Scientist: What surface does this 69-residue minibinder cover on its target, a polysaccharide deacetylase from Bacillota?

The target sequence is: MRIIFCWDDGALQDQKLFALHEKYELPGMFFVPTSNREGREVLTPAMIRQARSPWVAFGGHTHSHVYLTQIPAEQIEPEISANQNYLQEVLGEPIAHFCLPGGKYKREMLPLLYRYFRTVRTADTMCFRNRGPLYRPALHFYPRGVKSLLGNALRNHSFPEARLVWARRREPYFTLLRELLQYEEPRNDAMVMIWGHSWEIEELQLWEELEALFALCSTRYRSCCIPYDAIDAAGGPAAL

The starting binder is: GVIITERDVDRFMRRMEAIDARLAREIRRRGGTDEEVPNVGASPAGMRAFRREYNEMMRRARRRARRAQ

Predicted starting complex, target first:
Amino acid sequence: MRIIFCWDDGALQDQKLFALHEKYELPGMFFVPTSNREGREVLTPAMIRQARSPWVAFGGHTHSHVYLTQIPAEQIEPEISANQNYLQEVLGEPIAHFCLPGGKYKREMLPLLYRYFRTVRTADTMCFRNRGPLYRPALHFYPRGVKSLLGNALRNHSFPEARLVWARRREPYFTLLRELLQYEEPRNDAMVMIWGHSWEIEELQLWEELEALFALCSTRYRSCCIPYDAIDAAGGPAAL
Amino acid sequence: GVIITERDVDRFMRRMEAIDARLAREIRRRGGTDEEVPNVGASPAGMRAFRREYNEMMRRARRRARRAQ
Repeated sequence: MRIIFCWDDGALQDQKLFALHEKYELPGMFFVPTSNREGREVLTPAMIRQARSPWVAFGGHTHSHVYLTQIPAEQIEPEISANQNYLQEVLGEPIAHFCLPGGKYKREMLPLLYRYFRTVRTADTMCFRNRGPLYRPALHFYPRGVKSLLGNALRNHSFPEARLVWARRREPYFTLLRELLQYEEPRNDAMVMIWGHSWEIEELQLWEELEALFALCSTRYRSCCIPYDAIDAAGGPAAL
Repeated sequence: GVIITERDVDRFMRRMEAIDARLAREIRRRGGTDEEVPNVGASPAGMRAFRREYNEMMRRARRRARRAQ
């Protein structure tokens, strides 16, 4: 099993996540837009530079945090390239990974995205195996109902995980999340991308639940936790 | 390709809930414990029912995909 932490939207509460990733020595990926069209504040260049550490990496999330399916096709390249250039200028390093706002895309967009990024991530749940360069996540750090989890597991042909969700459907969400980790642990092909939003963690008061997960991962699952840049090991920067 | 719809998930859940309720009643009739009843979905019978209902849902979805081609 490989565990990867991803955090989207670049909200100001990402600063709490930076501190937690450092405290527990767990790698985390932060997909940060340049701005948010919906008006949510985004990390400033100073905040991004201050966050630089072995435990904090950054990826693109568009210039204005738009669903690429809701803009004219000719606006897609400016949205992704402006954000990539912005982050590369702020950090002074390549930005190789992209996350789709809302997980929304058309397959026709992928060749364009792959010209700019090594990998592209969606906002799925119950996807425990990935080949790349398109990556589908396993677990959302956000309480999900049984119908949502079961439906996604069934759609993804994740029969064992679907069965576990059903058998444990009366358990609290974060208990079920930990049982899914335990189920995947012995599976060498399992990729458990865990994703969420710091502003949702703040809104729902989930900081204690997150710290409990980080404590578990930093002890029992330490060797499973990898940096995002390692998810495509055959095509990683070390291969250049 | 093969698409699992929201209606497929709703049908699947309704059928599984009815099956689990029947299995729970059978356990109670035999004088089974509260621990057995909460775990009915994880029992051998519950797991067999889950596989059967999954296979039925997939069979319907495959038929829809063939008609759409």

Colleague: It covers a mostly helical patch running from Val146 to Arg170, where Leu150, Leu154, Phe159 and Trp166 lie among positively charged side chains. Residues in that range are always the target's, and lower numbers are the binder's. All structures and binding effects here are computed predictions, not experimental measurements.

Scientist: With the starting binder as the reference, what does Arg51 to Met do?

Colleague: Predicted affinity holds about level. In helix 3, methionine keeps arginine's contact with the target's Phe159 and removes a positive charge near Arg163. Elsewhere, Glu17 gains a salt bridge to Arg170 and Met58 leaves His157. With no net benefit, the reference stays.

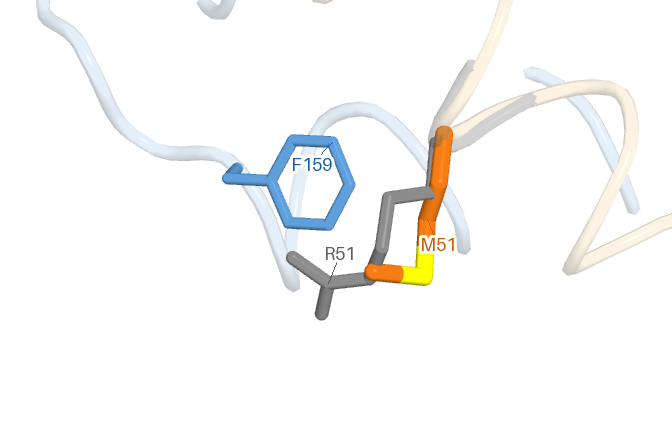
Arg51 to Met beside Phe159, with the old side chain gray, the new one orange and the target blue. In every panel, a dashed line is a polar contact in that particular model; the description keeps to bonds found in a majority of the models.

Scientist: And Met16 to Val with Arg51 to Phe?

Colleague: Predicted affinity falls sharply, and the binder cannot be placed reliably. In the reference, Met16 of helix 1 rests on the target's Trp166. Valine is shorter and less suited to helices, which may matter, but either mutation could be responsible.

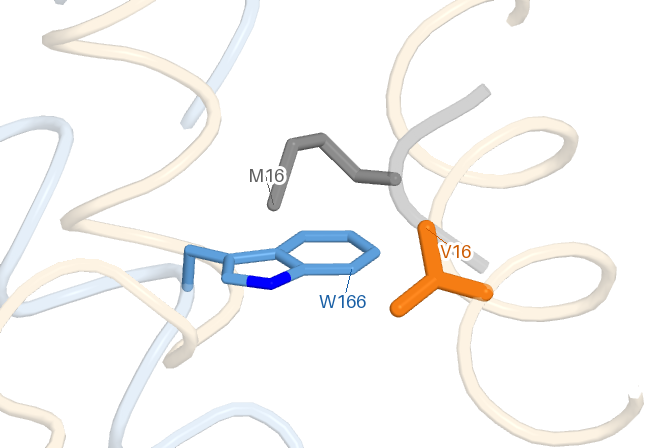
Met16 to Val near the target's Trp166, with the variant laid onto the reference pose.

Scientist: How does Met13 to Glu fare?

Colleague: It brings a fall in predicted affinity. Met13, in helix 1, touches the target's Lys147, Leu150 and Trp166. Glutamate loses the tryptophan, and the salt bridge from Glu6 to Lys147 also goes. A charged group probably suits this greasy spot poorly.

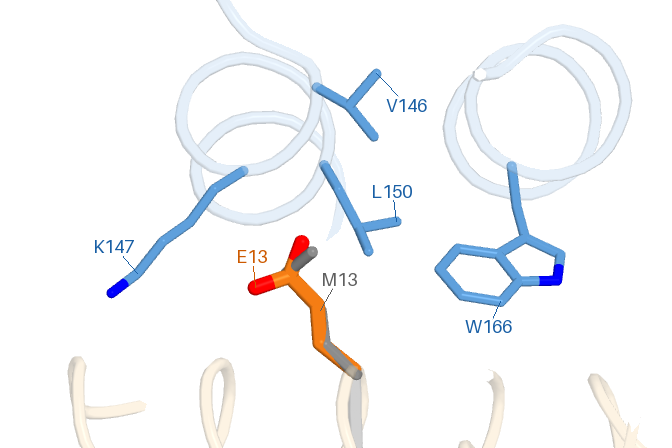
Met13 to Glu among the target's Val146, Lys147, Leu150 and Trp166.

Scientist: What about a design with Pro38 to Glu and Met47 to Phe?

Colleague: Predicted affinity rises, and both mutations enter the reference. Position 38, in helix 2, only grazes the target's Arg170 either way, while position 47, in helix 3, stays against Arg163. Phe50 gains contact with Leu154 and Tyr54 hydrogen-bonds to His157, which Met58 leaves. An aromatic ring may sit well against arginine, and glutamate may suit the positive surroundings, but their effects cannot be separated.

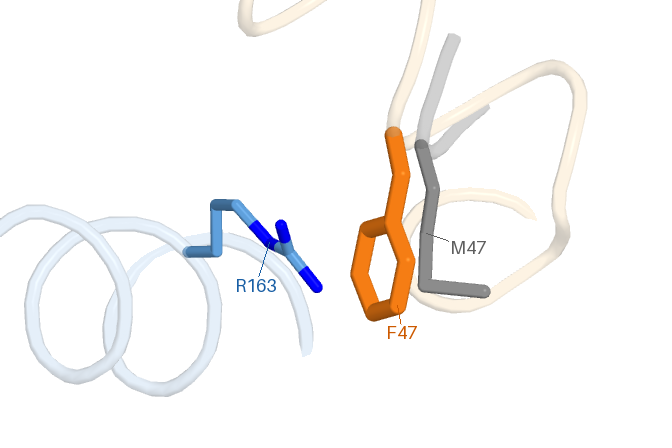
Met47 to Phe beside the target's Arg163.

Scientist: What follows from Asp20 to Glu with Gly41 to Pro?

Colleague: This design's predicted affinity rises, making it the reference. In helix 1, Glu20 keeps aspartate's hydrogen bond to the target's Trp166 and salt bridge to Arg169, and its longer chain also lies against the tryptophan. In helix 2, Pro41 settles on Ala167, which glycine hardly reaches. Either closer fit might outweigh the losses elsewhere, which include Phe50's contact with Leu154 and a salt bridge from Glu17 to Arg169.

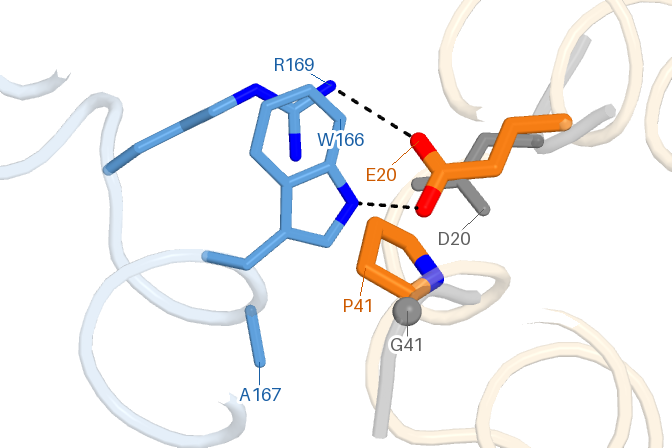
Asp20 to Glu and Gly41 to Pro with the target's Trp166, Ala167 and Arg169.

Scientist: Suppose the mutation is Pro41 to Tyr.

Colleague: Then predicted affinity falls. Tyrosine still touches the target's Ala167 and adds a backbone hydrogen bond with Arg163 and a hydrogen bond to Arg168, so the contacts do not explain the result. Perhaps proline's rigid backbone matters more.

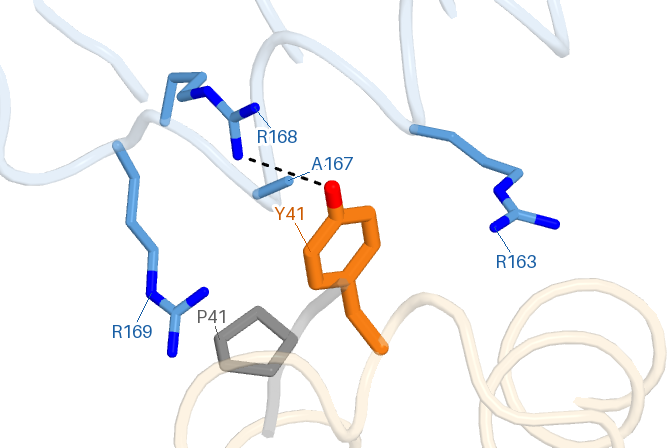
Pro41 to Tyr near the target's Arg163, Ala167, Arg168 and Arg169.

Scientist: How about Glu20 to Ile together with Ala42 to Phe?

Colleague: There is a large fall in predicted affinity. Isoleucine stays against the target's Trp166 but can neither hydrogen-bond to it nor pair with Arg169. Phe42 reaches Ala167 and Arg168, where alanine only brushes Ala167, and Glu17 gains salt bridges to Arg169 and Arg170. Losing Glu20's polar contacts is a plausible cause, though the added bulk at 42 may also hurt.

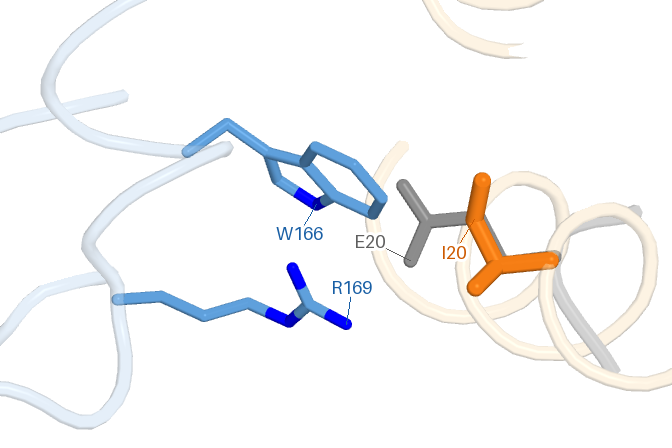
Glu20 to Ile beside the target's Trp166 and Arg169.

Scientist: What does Pro41 to Arg give?

Colleague: Predicted affinity falls. Arginine keeps the contact with the target's Ala167 and adds Trp166, but brings positive charge close to Arg169 and Arg170. Repulsion may contribute, on top of losing proline's constraint.

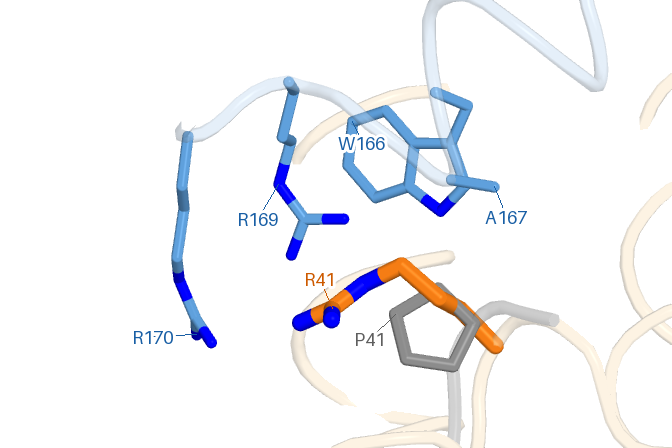
Pro41 to Arg among the target's Trp166, Ala167, Arg169 and Arg170.

Scientist: And Met16 to Arg combined with Pro41 to Phe?

Colleague: Predicted affinity falls steeply, with no trustworthy bound arrangement to inspect. The design replaces both the methionine on the target's Trp166 and the proline on Ala167, so neither mutation can take the blame alone.

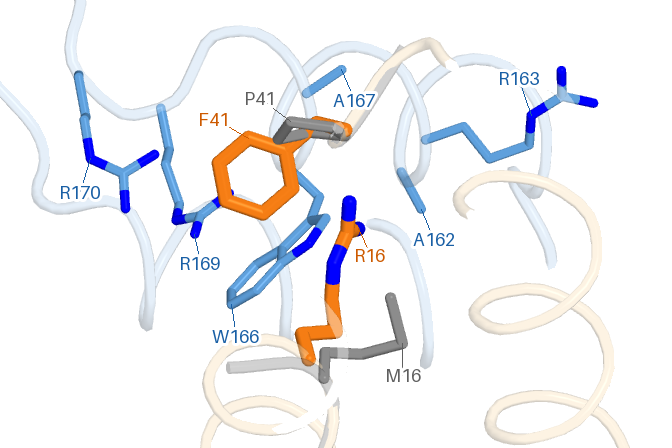
Met16 to Arg and Pro41 to Phe, laid onto the reference pose near the target's Trp166 and Ala167.

Scientist: What happens with Phe50 to Tyr?

Colleague: That single mutation makes predicted affinity fall a long way. Phe50, in helix 3, nestles among the target's Phe159, Ala162, Arg163 and Trp166. Tyrosine hydrogen-bonds to the backbone of Phe159 and Arg163, but loses the packing against Phe159 and Trp166. Accommodating the hydroxyl seems to draw the ring away from its aromatic neighbours.

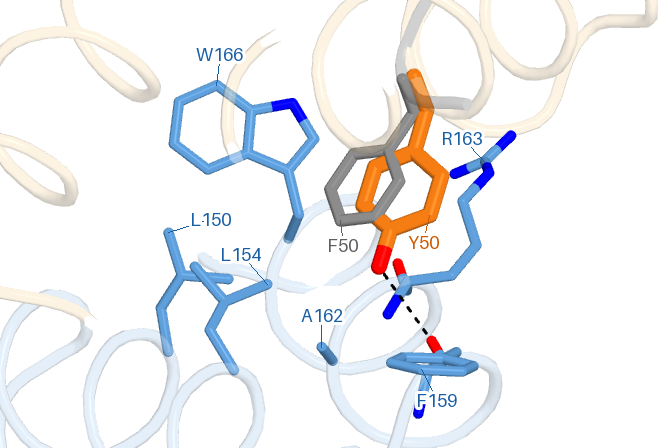
Phe50 to Tyr amid target residues including Phe159, Ala162, Arg163 and Trp166.

Scientist: How does Phe12 to Leu compare with the reference?

Colleague: Predicted affinity rises, so Leu12 is carried forward. This helix 1 position switches from the target's Leu150 to Leu154. Val9 also reaches Leu154, Val2 meets His157 and Glu6 lies against Lys147, although Ile4 loses its backbone hydrogen bond to Arg155. The smaller hydrophobic side chain may let this end of the binder seat more closely.

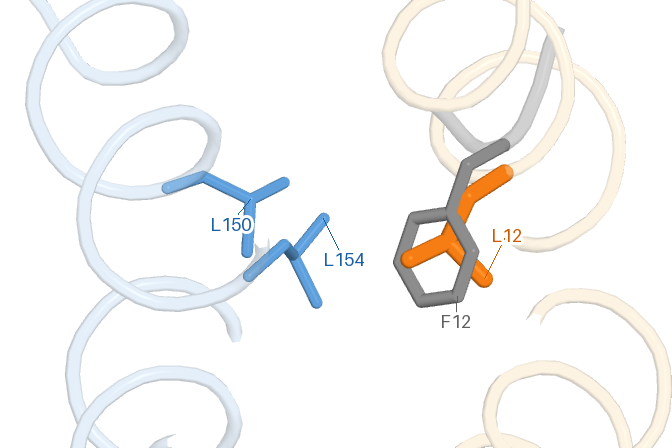
Phe12 to Leu beside the target's Leu150 and Leu154.

Scientist: What about Met13 to Tyr?

Colleague: Here predicted affinity falls. Tyrosine retains the target's Lys147 and Trp166 but loses Leu150, while Glu6 parts from Lys147 and Glu17 from Trp166. Like glutamate, it covers only part of a site that flexible methionine apparently fits better.

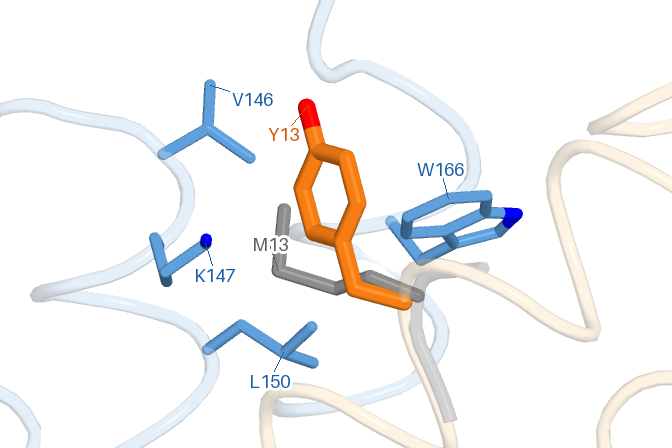
Met13 to Tyr among the target's Val146, Lys147, Leu150 and Trp166.

Scientist: And a design with Leu12 to Arg and Arg51 to Tyr?

Colleague: Its predicted affinity falls heavily. Arg12 finds no stable partner, and the target's Leu154 loses contact with binder positions 4, 9 and 12. Tyr51 touches Phe159, as arginine does. Disruption of the hydrophobic cluster is the likelier explanation, though neither mutation is isolated.

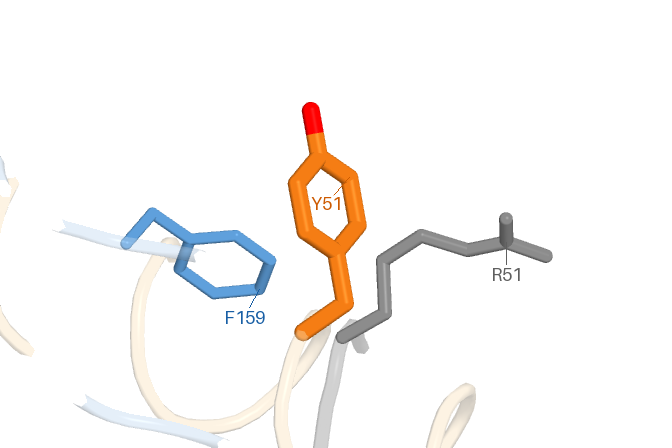
Arg51 to Tyr beside the target's Phe159.

Scientist: What is the effect of Pro41 to Asp?

Colleague: Predicted affinity falls far below the reference. Aspartate trades contact with the target's Ala167 for salt bridges to Arg169 and Arg170, and Val9 slips off Leu154. Since aromatic, positive and negative replacements all do worse, proline's compact shape and stiffness probably count for more than charge.

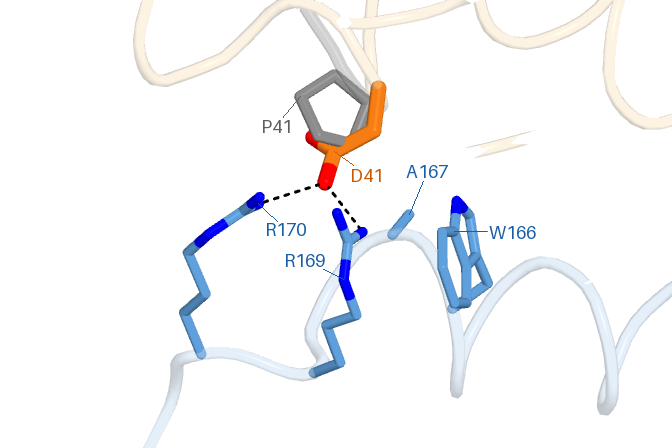
Pro41 to Asp near the target's Trp166, Ala167, Arg169 and Arg170.

Scientist: How do Asp10 to Glu and Phe47 to Ile fare together?

Colleague: The pair causes a fall in predicted affinity. In helix 1, Glu10 keeps the salt bridge to the target's Lys147 and adds packing there. Phe47 spans Phe159 and Arg163 in the current reference, whereas isoleucine reaches only Arg163. Val9 also shifts from Leu154 to Leu150, and Val2 leaves His157. The missing ring may be responsible, but Glu10 could contribute.

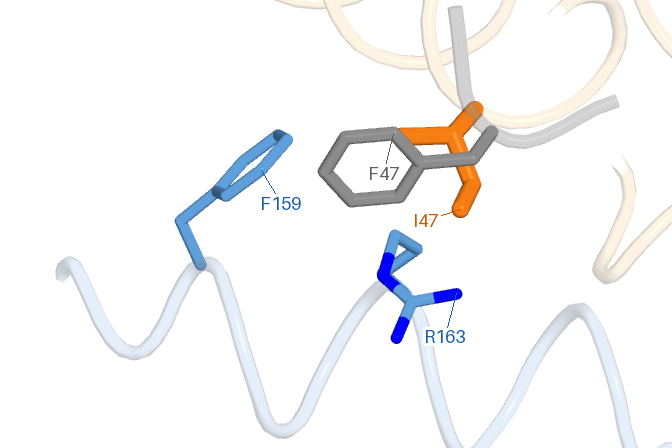
Phe47 to Ile beside the target's Phe159 and Arg163.

Scientist: Which design is best overall?

Colleague: The one carrying Phe12 to Leu, Asp20 to Glu, Pro38 to Glu, Gly41 to Pro and Met47 to Phe. Its predicted affinity is far above the start's, and its interface is modelled with confidence.

Its sequence is: GVIITERDVDRLMRRMEAIEARLAREIRRRGGTDEEVENVPASPAGFRAFRREYNEMMRRARRRARRAQ

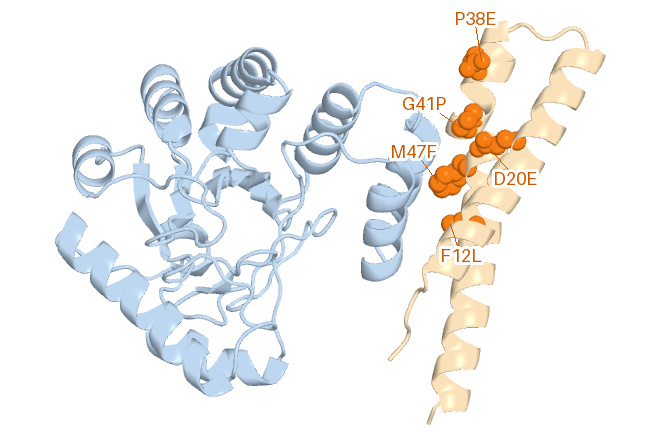
The whole final complex, with the target pale blue, the binder pale orange and side chains that differ from the start as orange spheres.

Scientist: So what does this target want from a binder?

Colleague: The predictions favor a closely fitted hydrophobic face with acidic residues at its edges. On the binder's helix 1, that means Val9 and Leu12 against Leu154, flexible Met13 across Lys147, Leu150 and Trp166, and probably Met16 on Trp166. Glu6 and Asp10 pair with Lys147, while Glu20 engages Trp166 and Arg169. On helix 2, they favor proline at 41 against Ala167. On helix 3, they favor phenylalanine at 50 between Phe159 and Trp166, and probably another at 47, while position 51 accepts arginine or methionine.

They disfavor charge or a bulky ring at 13, a hydroxyl on the ring at 50, and tyrosine, arginine or aspartate at 41. Less certainly, because those mutations come in pairs, they disfavor arginine at 12 or 16 and a nonpolar residue at 20. On this surface, extra hydrogen bonds or salt bridges are not predicted to make up for lost hydrophobic fit.